Designing a minibinder against a Holliday junction resolvase-related protein

The target, a Holliday junction resolvase-related domain-containing protein or one domain of it: MNKERKDAIKRSRAVIKGQMAEQMAPFFPDFPCNPNDVKFIGKPIDFVGFTEDEIIFIEMKTGNSQLNENEKRIKRLIESKKVRYIEYKVKI

The starting binder, 87 residues long: MSFIDEIKEILKNIKNKDSLEKLKEILKEKIKNGEFDIKEIRKALQDVFLDKLDKLDEEDDDIEEIPKKYNQLTSLYKELFKWLAEQ

Structure prediction before any mutation:
Amino acid sequence: MNKERKDAIKRSRAVIKGQMAEQMAPFFPDFPCNPNDVKFIGKPIDFVGFTEDEIIFIEMKTGNSQLNENEKRIKRLIESKKVRYIEYKVKI
Amino acid sequence: MSFIDEIKEILKNIKNKDSLEKLKEILKEKIKNGEFDIKEIRKALQDVFLDKLDKLDEEDDDIEEIPKKYNQLTSLYKELFKWLAEQ
């Protein structure tokens, strides 16, 4: 009852802080690419950046947060360069 | 007191669009004159914003007021963050 209410407040604050950080993070000076080069995706990874020289996958982690199993799998694919480019042509 | 400490103090006291625009004019002049590194100003803004965000975490609010307070905080700082990133 009182504990459940406090837990709900904590969860609401954590969600809202995360959302604010995601909106603001591209404008922080230590963000790894320019705001104009980055696209927020959310899942399975937070951001993808397209700079002059590279494509950057960026996952924001806060506090004690760790990569989950799906995030670890995607990280391994990226680090081992298992990435393809495909022109999927749709006839109209 | 360093210029960066002075800027941090001004940033902490931004309350409305008028004070935001006055700060922009001060920053334009100092950047034009080579008095500040733009990256240092952006870092100062980040530090002030994150400190204010942490202080909102410590307030005793009901669940209905939490989004309002966070949105109020970001509305002024978002414009300045974006403006500085464009300089």

The site includes a helical stretch of the target, with basic Arg13 and Lys17 followed by Met20 and Met24, and continues through Phe27 into a loop carrying Phe28 and Pro29. The binder meets it with helices 3 and 4 and the acidic loop between them.

All structures and effects on binding here are computed, and none is measured. Each variant makes substitutions in the parent, the best binder so far, and is compared with it.

1. What does p.Glu58Trp/p.Glu59Gln do? Binder Glu58 has no steady partner, while Glu59 makes a backbone hydrogen bond with target Arg13. Prediction: essentially no change, so the parent stays. Trp58 lies against target Arg13 and Lys17 and takes up a backbone hydrogen bond with Arg13, which Gln59 only grazes. Salt bridges from binder Asp57 and Asp61 disappear, perhaps cancelling what the new ring adds.

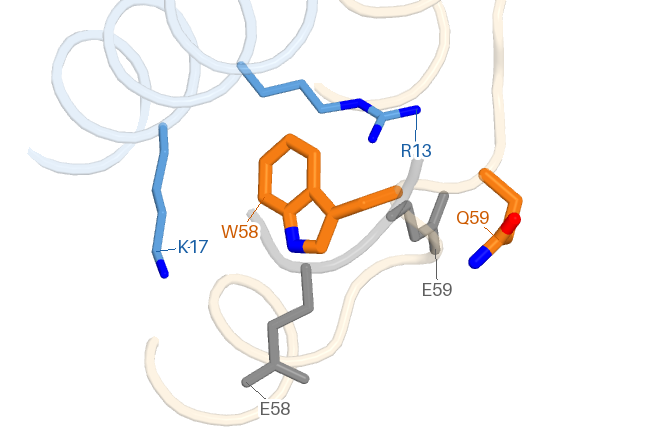
p.Glu58Trp/p.Glu59Gln near target Arg13 and Lys17, with the old binder overlaid on the new pose, old side chains in gray, new ones in orange and target residues in blue. Only one of the repeated predictions is pictured each time, with dashes for its possible hydrogen bonds; the text counts only contacts that most of the models share.

2. How does p.Gln46Leu/p.Phe81Ile fare? Binder Gln46 rests on target Phe28 and Pro29, and Phe81 on target Met24, Phe27 and Phe28. Prediction: a large loss. The model cannot place this binder reliably, so there are no new contacts to read. Both replacements are hydrophobic, which suggests that greasiness alone does not satisfy this patch.

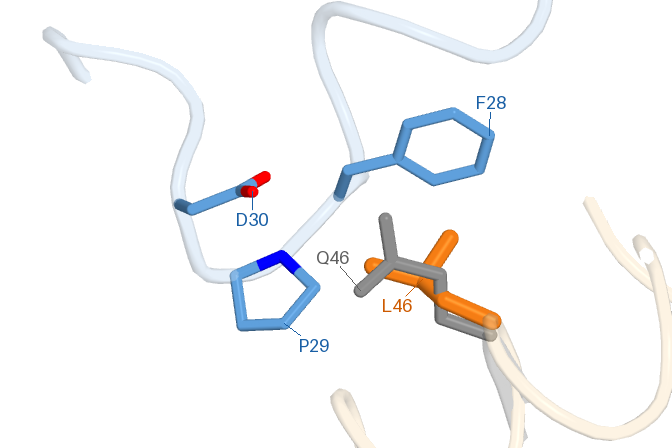
p.Gln46Leu near target Phe28, Pro29 and Asp30, overlaid on the parent's pose.

3. What about p.Tyr70Phe/p.Phe81Ser? Binder Tyr70 touches target Ile16 and Lys17, and Phe81 covers Met24, Phe27 and Phe28. Prediction: about level with the parent, which is retained. Phe70 sits on target Met20, and Ser81 keeps only Phe27. Binder Phe49 and Leu53 also reach Met20, and may compensate for the missing ring. Phe81 appears dispensable in this setting.

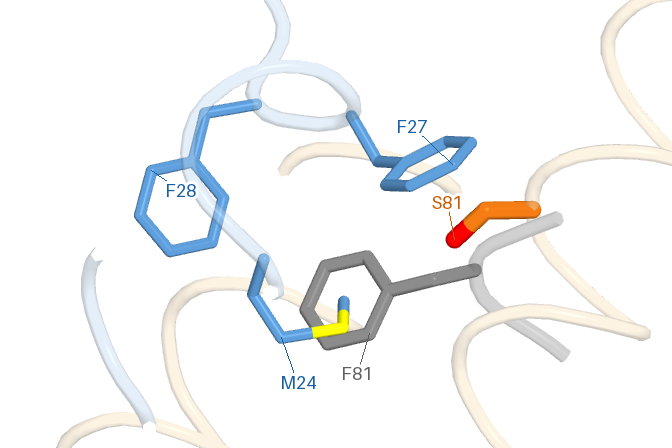
p.Phe81Ser beside target Met24, Phe27 and Phe28.

4. What happens with p.Phe49Tyr/p.Phe81Trp? Both binder phenylalanines contact target Met24 and Phe28, and Phe81 also meets Phe27. Prediction: the loss is large, and no dependable binding mode emerges. A hydroxyl at 49 could be costly to bury, or tryptophan could crowd position 81, but the pair cannot tell us which.

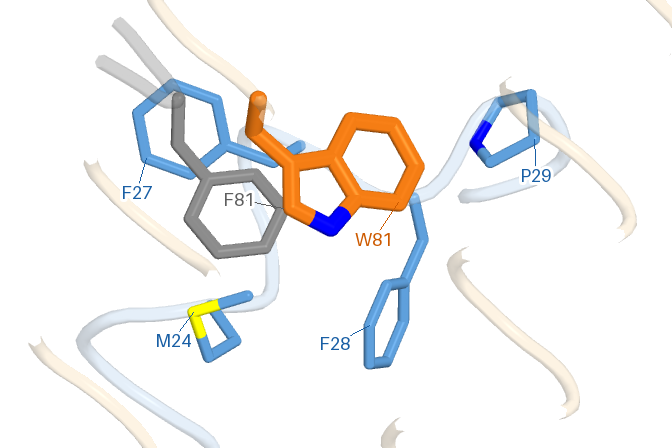
p.Phe81Trp with target Met24, Phe27, Phe28 and Pro29.

5. How does p.Asn71Val/p.Lys78Thr compare? On binder helix 4, Asn71 brushes target Met20 and Lys78 leans on target Met24. Prediction: a loss, with the binder's placement uncertain. Valine and threonine both branch close to the backbone, which helices tend to dislike, and threonine lacks the reach of lysine. Either effect might contribute.

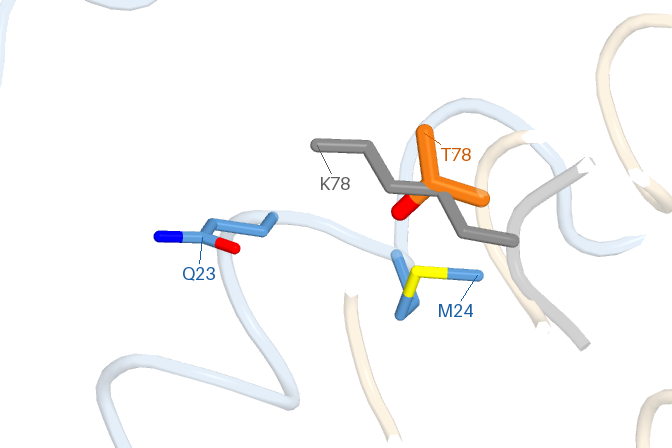
p.Lys78Thr near target Gln23 and Met24.

6. What comes of p.Asp57Trp/p.Ala85Trp? Binder Asp57 forms a salt bridge with target Lys17 and a backbone hydrogen bond with Arg13, while Ala85 just reaches target Phe27. Prediction: this variant loses ground and has no trustworthy pose. It gives up a charge that complements the basic patch and adds bulky rings at both ends of the interface, where they may not fit.

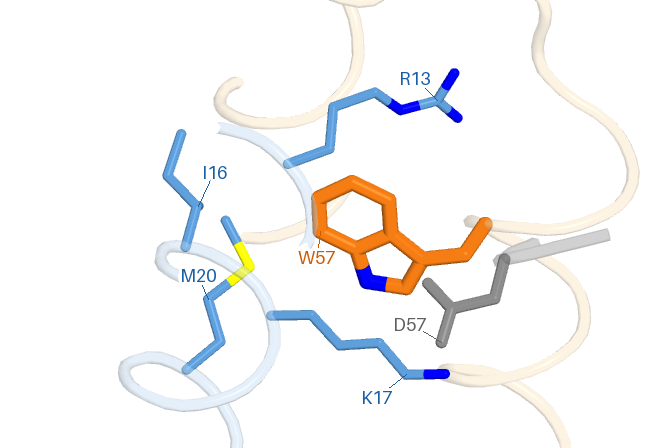
p.Asp57Trp among target Arg13, Ile16, Lys17 and Met20.

7. What is the effect of p.Arg42Ile/p.Gln46Met? Binder Arg42 hydrogen-bonds to the backbone of target Phe27 and touches Pro29, while Gln46 lies against Phe28 and Pro29. Prediction: a large loss, leaving the model unsure where the binder sits. Isoleucine cannot reproduce arginine's side-chain hydrogen bonding. This is also another large loss with a nonpolar residue at 46, so either position could be responsible.

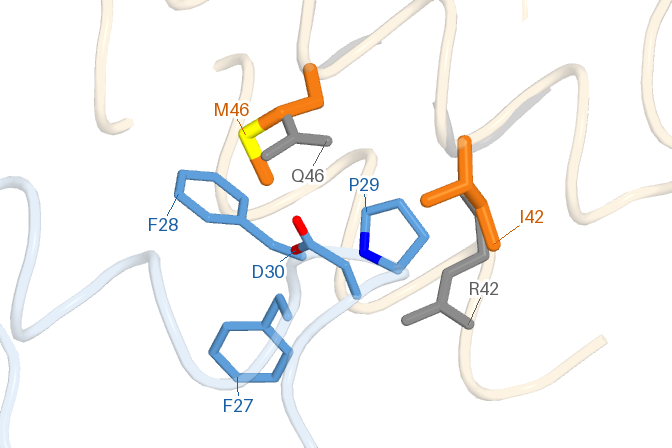
p.Arg42Ile/p.Gln46Met by target Phe27, Phe28, Pro29 and Asp30, overlaid on the parent's pose.

8. Where does p.Ile66Leu/p.Thr74Val land? Ile66, in the binder's loop, contacts target Arg13, and Thr74 contacts target Met20. Prediction: no appreciable change, and the starting design remains the parent. Leu66 and Val74 keep the same partners, as might be expected from such similar sizes. The salt bridge from binder Asp61 to target Arg13 drops out at no evident cost.

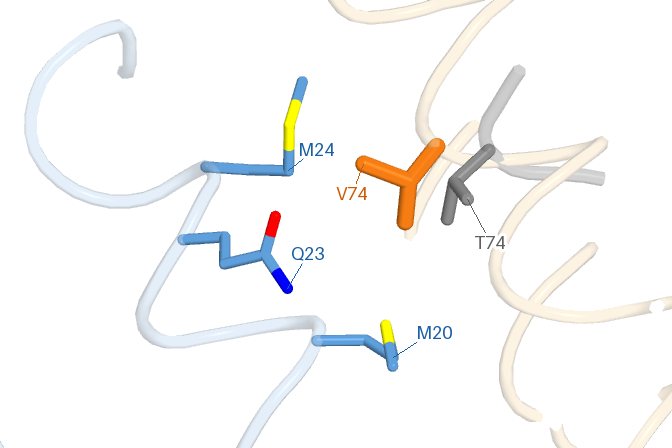
p.Thr74Val beside target Met20, Gln23 and Met24.

9. And p.Thr74Val/p.Tyr77Met? Binder Thr74 sits on target Met20, while Tyr77 makes only glancing contact with Met24. Prediction: a gain, and this becomes the parent. The binder shifts, bringing Val74 onto target Gln23 and Met24 and Met77 onto Phe27. Binder Arg42 adds hydrogen bonds to the backbone of target Pro26 and Phe28, while Asp54 and Asp61 lose their salt bridges. Since Val74 brought no gain in variant 8, flexible Met77 plausibly lets the surfaces settle together, though it may need the valine.

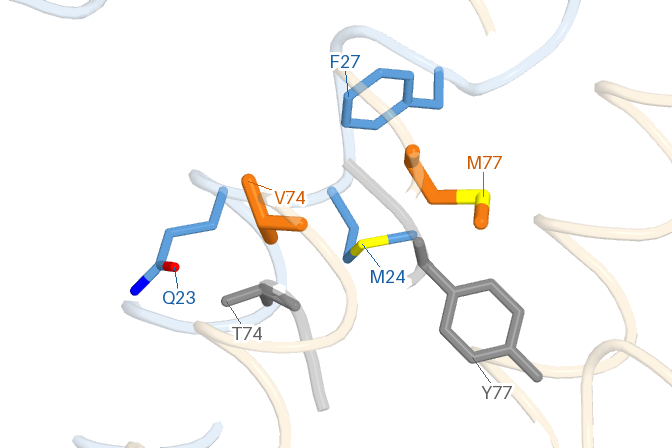
p.Thr74Val/p.Tyr77Met with target Gln23, Met24 and Phe27, the old binder overlaid on the new pose.

10. What does p.Asn33Lys/p.Tyr70Phe bring? Asn33, on binder helix 2, has no lasting contact with the target, and Tyr70 now rests on target Met20. Prediction: another gain, so both substitutions carry forward. Lys33 also stays off the interface and Phe70 still meets Met20, so the contacts do not explain the result. Dropping a hydroxyl may suit a methionine neighbor, but Phe70 was also part of the neutral variant 3, and neither substitution is tested alone.

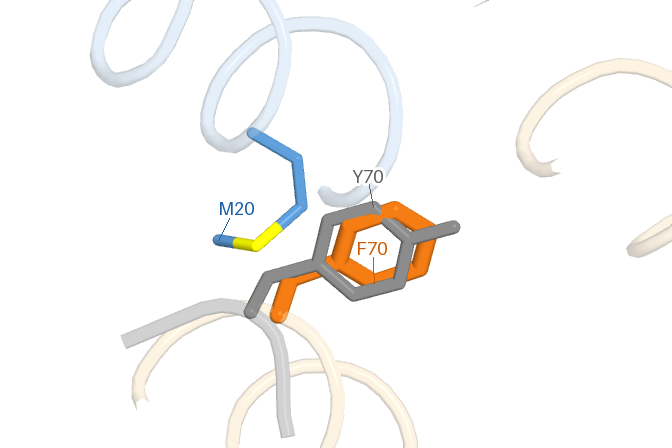
p.Tyr70Phe against target Met20.

11. How does p.Lys39His/p.Leu53Ser turn out? Binder Lys39 skims target Pro29, while Leu53 lies against target Lys17 and makes a backbone hydrogen bond with it. Prediction: much the same, leaving the parent in place. His39 settles onto Pro29, but Ser53 nearly loses Lys17. Better packing at one end may offset poorer packing at the other.

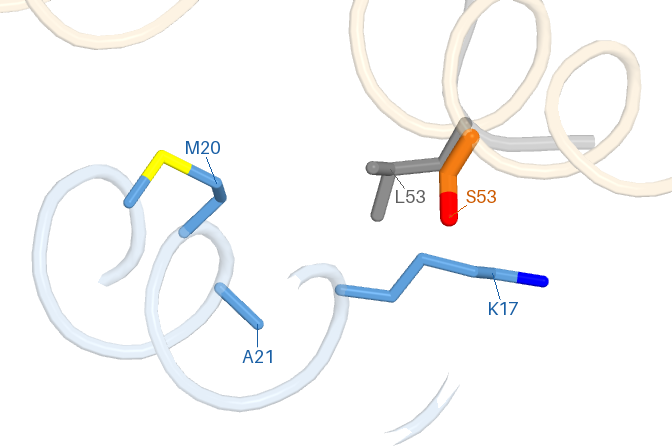
p.Leu53Ser near target Lys17, Met20 and Ala21.

12. What follows from p.Leu53Asn/p.Lys82Gly? Binder Leu53 has its packing and backbone hydrogen bond with target Lys17, and Lys82 is at the fringe of target Asn36. Prediction: a loss. Asn53 still touches Lys17 without the hydrogen bond, Gly82 remains marginal, and binder Ile63 lets go of target Arg13. Polar serine passed at 53 alongside His39, so polarity alone is an uncertain explanation. Glycine may also loosen helix 4.

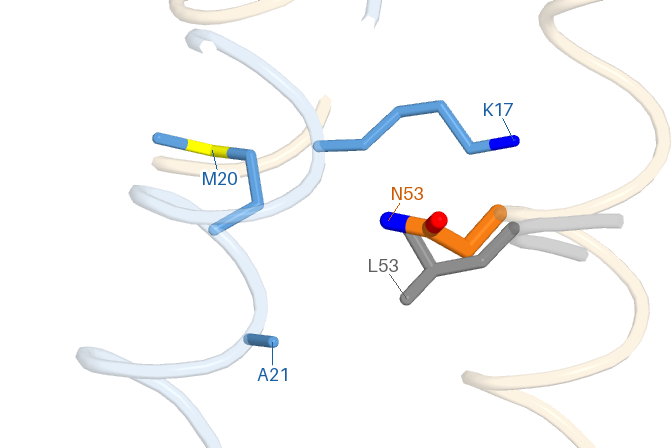
p.Leu53Asn near target Lys17, Met20 and Ala21.

13. What does p.Asp57Leu/p.Val74Leu change? Binder Asp57 pairs with the charge of target Lys17, and Val74 nestles against Gln23 and Met24. Prediction: the result is a loss. Leu57 touches target Lys17 and makes a backbone hydrogen bond with Arg13, while binder Asp54 takes over the salt bridge. Leu74 trades target Met24 for Phe27, and binder Leu56 and Asp61 lose backbone hydrogen bonds with Arg13. The missing charge or the extra bulk at 74 may disturb the fit.

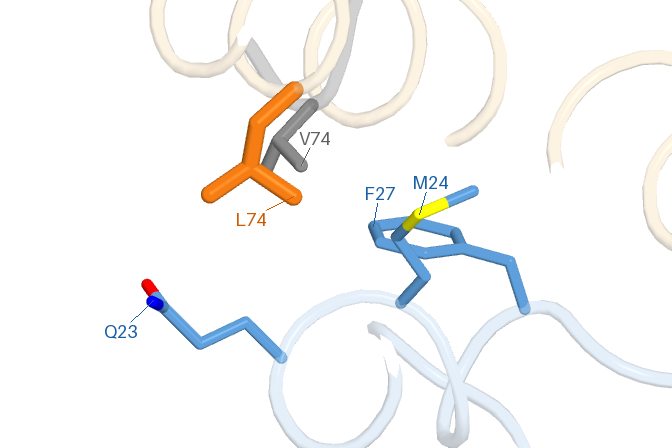
p.Val74Leu with target Gln23, Met24 and Phe27.

14. How about p.Met77Phe/p.Phe81Gln? Both binder residues contact target Phe27, and Phe81 also meets Pro35 and makes a backbone hydrogen bond with Asn36. Prediction: a large loss, with no convincing docked arrangement. A rigid ring at 77 might undo the fit reached in variant 9. Alternatively, Phe81 may matter more in the shifted pose than it did when serine replaced it.

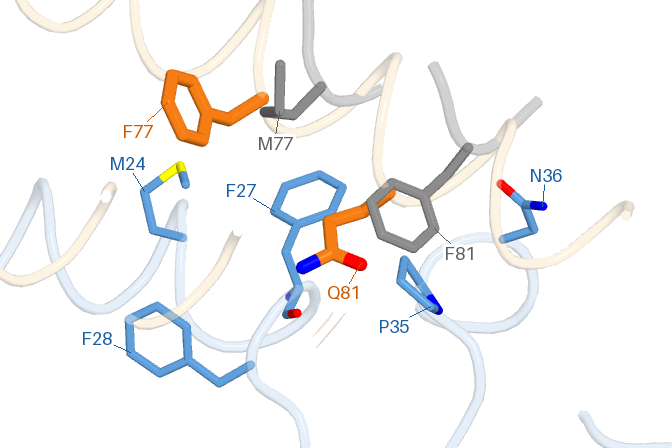
p.Met77Phe/p.Phe81Gln near target Met24, Phe27, Phe28, Pro35 and Asn36, overlaid on the parent's pose.

15. What does p.Lys39Gln/p.Lys52Phe do? On binder helix 3, Lys39 only grazes target Pro29 and Lys52 has no steady partner. Prediction: a gain, making this the new parent. Gln39 lies against Pro29 and hydrogen-bonds to its backbone, while Phe52 covers target Met20. Binder Leu56 moves from target Lys17 to Met20, and Ile63 gains a backbone hydrogen bond with Ser12. An amide for exposed backbone and a ring for methionine are both sensible matches, and either or both could be helping.

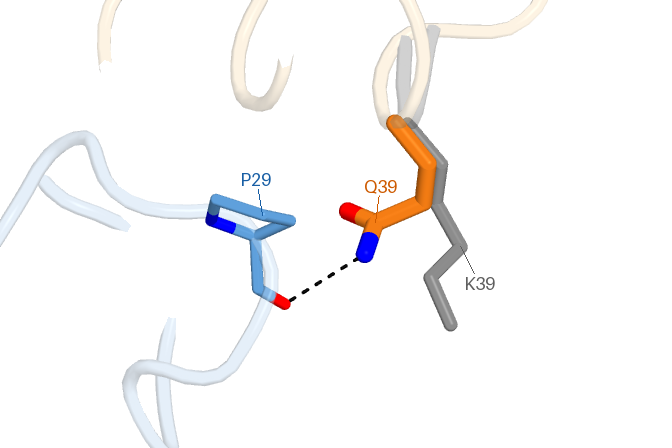
p.Lys39Gln beside target Pro29.

16. What is the outcome of p.Leu45Met/p.Lys78Met? Binder Leu45 contacts target Met24 and Phe27, while Lys78 hardly reaches Phe27. Prediction: a loss, so the parent stands. Met45 keeps the same partners, and Met78 lies on target Phe27 and Pro35. Elsewhere, binder Leu56 leaves target Met20, Lys43 leaves Pro29, and Asp61 loses its backbone hydrogen bond with Arg13. The added packing may come at the expense of the overall fit.

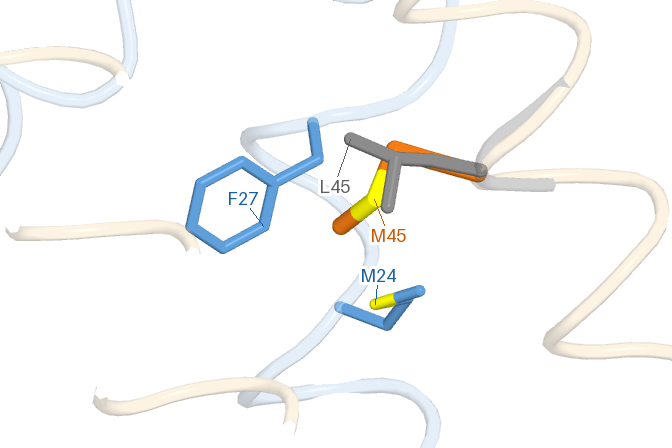
p.Leu45Met against target Met24 and Phe27.

The best design overall is variant 15, which carries p.Asn33Lys/p.Lys39Gln/p.Lys52Phe/p.Tyr70Phe/p.Thr74Val/p.Tyr77Met. It shows a large predicted gain over the start, and its interface is modelled with confidence.

Its sequence: MSFIDEIKEILKNIKNKDSLEKLKEILKEKIKKGEFDIQEIRKALQDVFLDFLDKLDEEDDDIEEIPKKFNQLVSLMKELFKWLAEQ

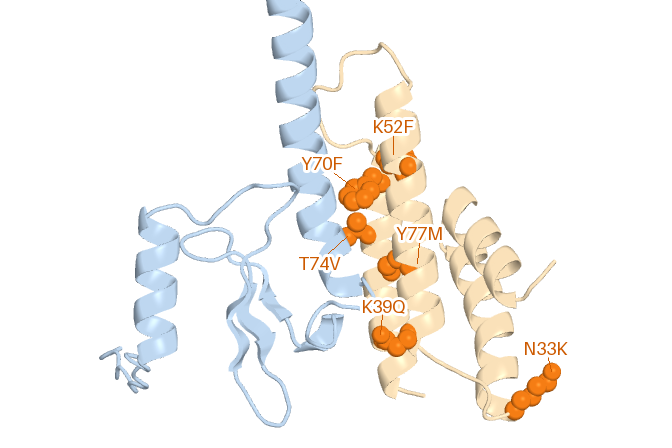
The final complex, with the target in pale blue, the binder in pale orange and side chains that differ from the start as orange spheres.

So what does this target want? The predictions favor a hydrophobic center. Binder Phe49, Phe52, Leu53, Leu56, Ile66 and Phe70 surround target Met20, while Leu45, Met77 and Phe81 cover target Phe27. Compact Val74 and flexible Met77 go with the preferred pose.

At the edges, the predictions favor polar partners. Binder Arg42 hydrogen-bonds to the backbone of target Pro26, Phe27, Phe28 and Cys33, Gln39 does so at Pro29, and Gln46 rests on Phe28 and Pro29. At the other end, acidic Asp57 pairs with target Lys17 while the binder's loop makes backbone hydrogen bonds with Ser12 and Arg13. The starting salt bridges from binder Asp54 and Asp61 appear expendable.

Predicted losses accompany nonpolar replacements at binder positions 42, 46 and 57, extra bulk at 49, 74 or 81, a return to a ring at 77, glycine at 82, and both replacements of Lys78. Because every substitution came with a partner, these are cautions about combinations. The predictions favor covering the target's methionines and Phe27 while keeping the polar anchors on either side.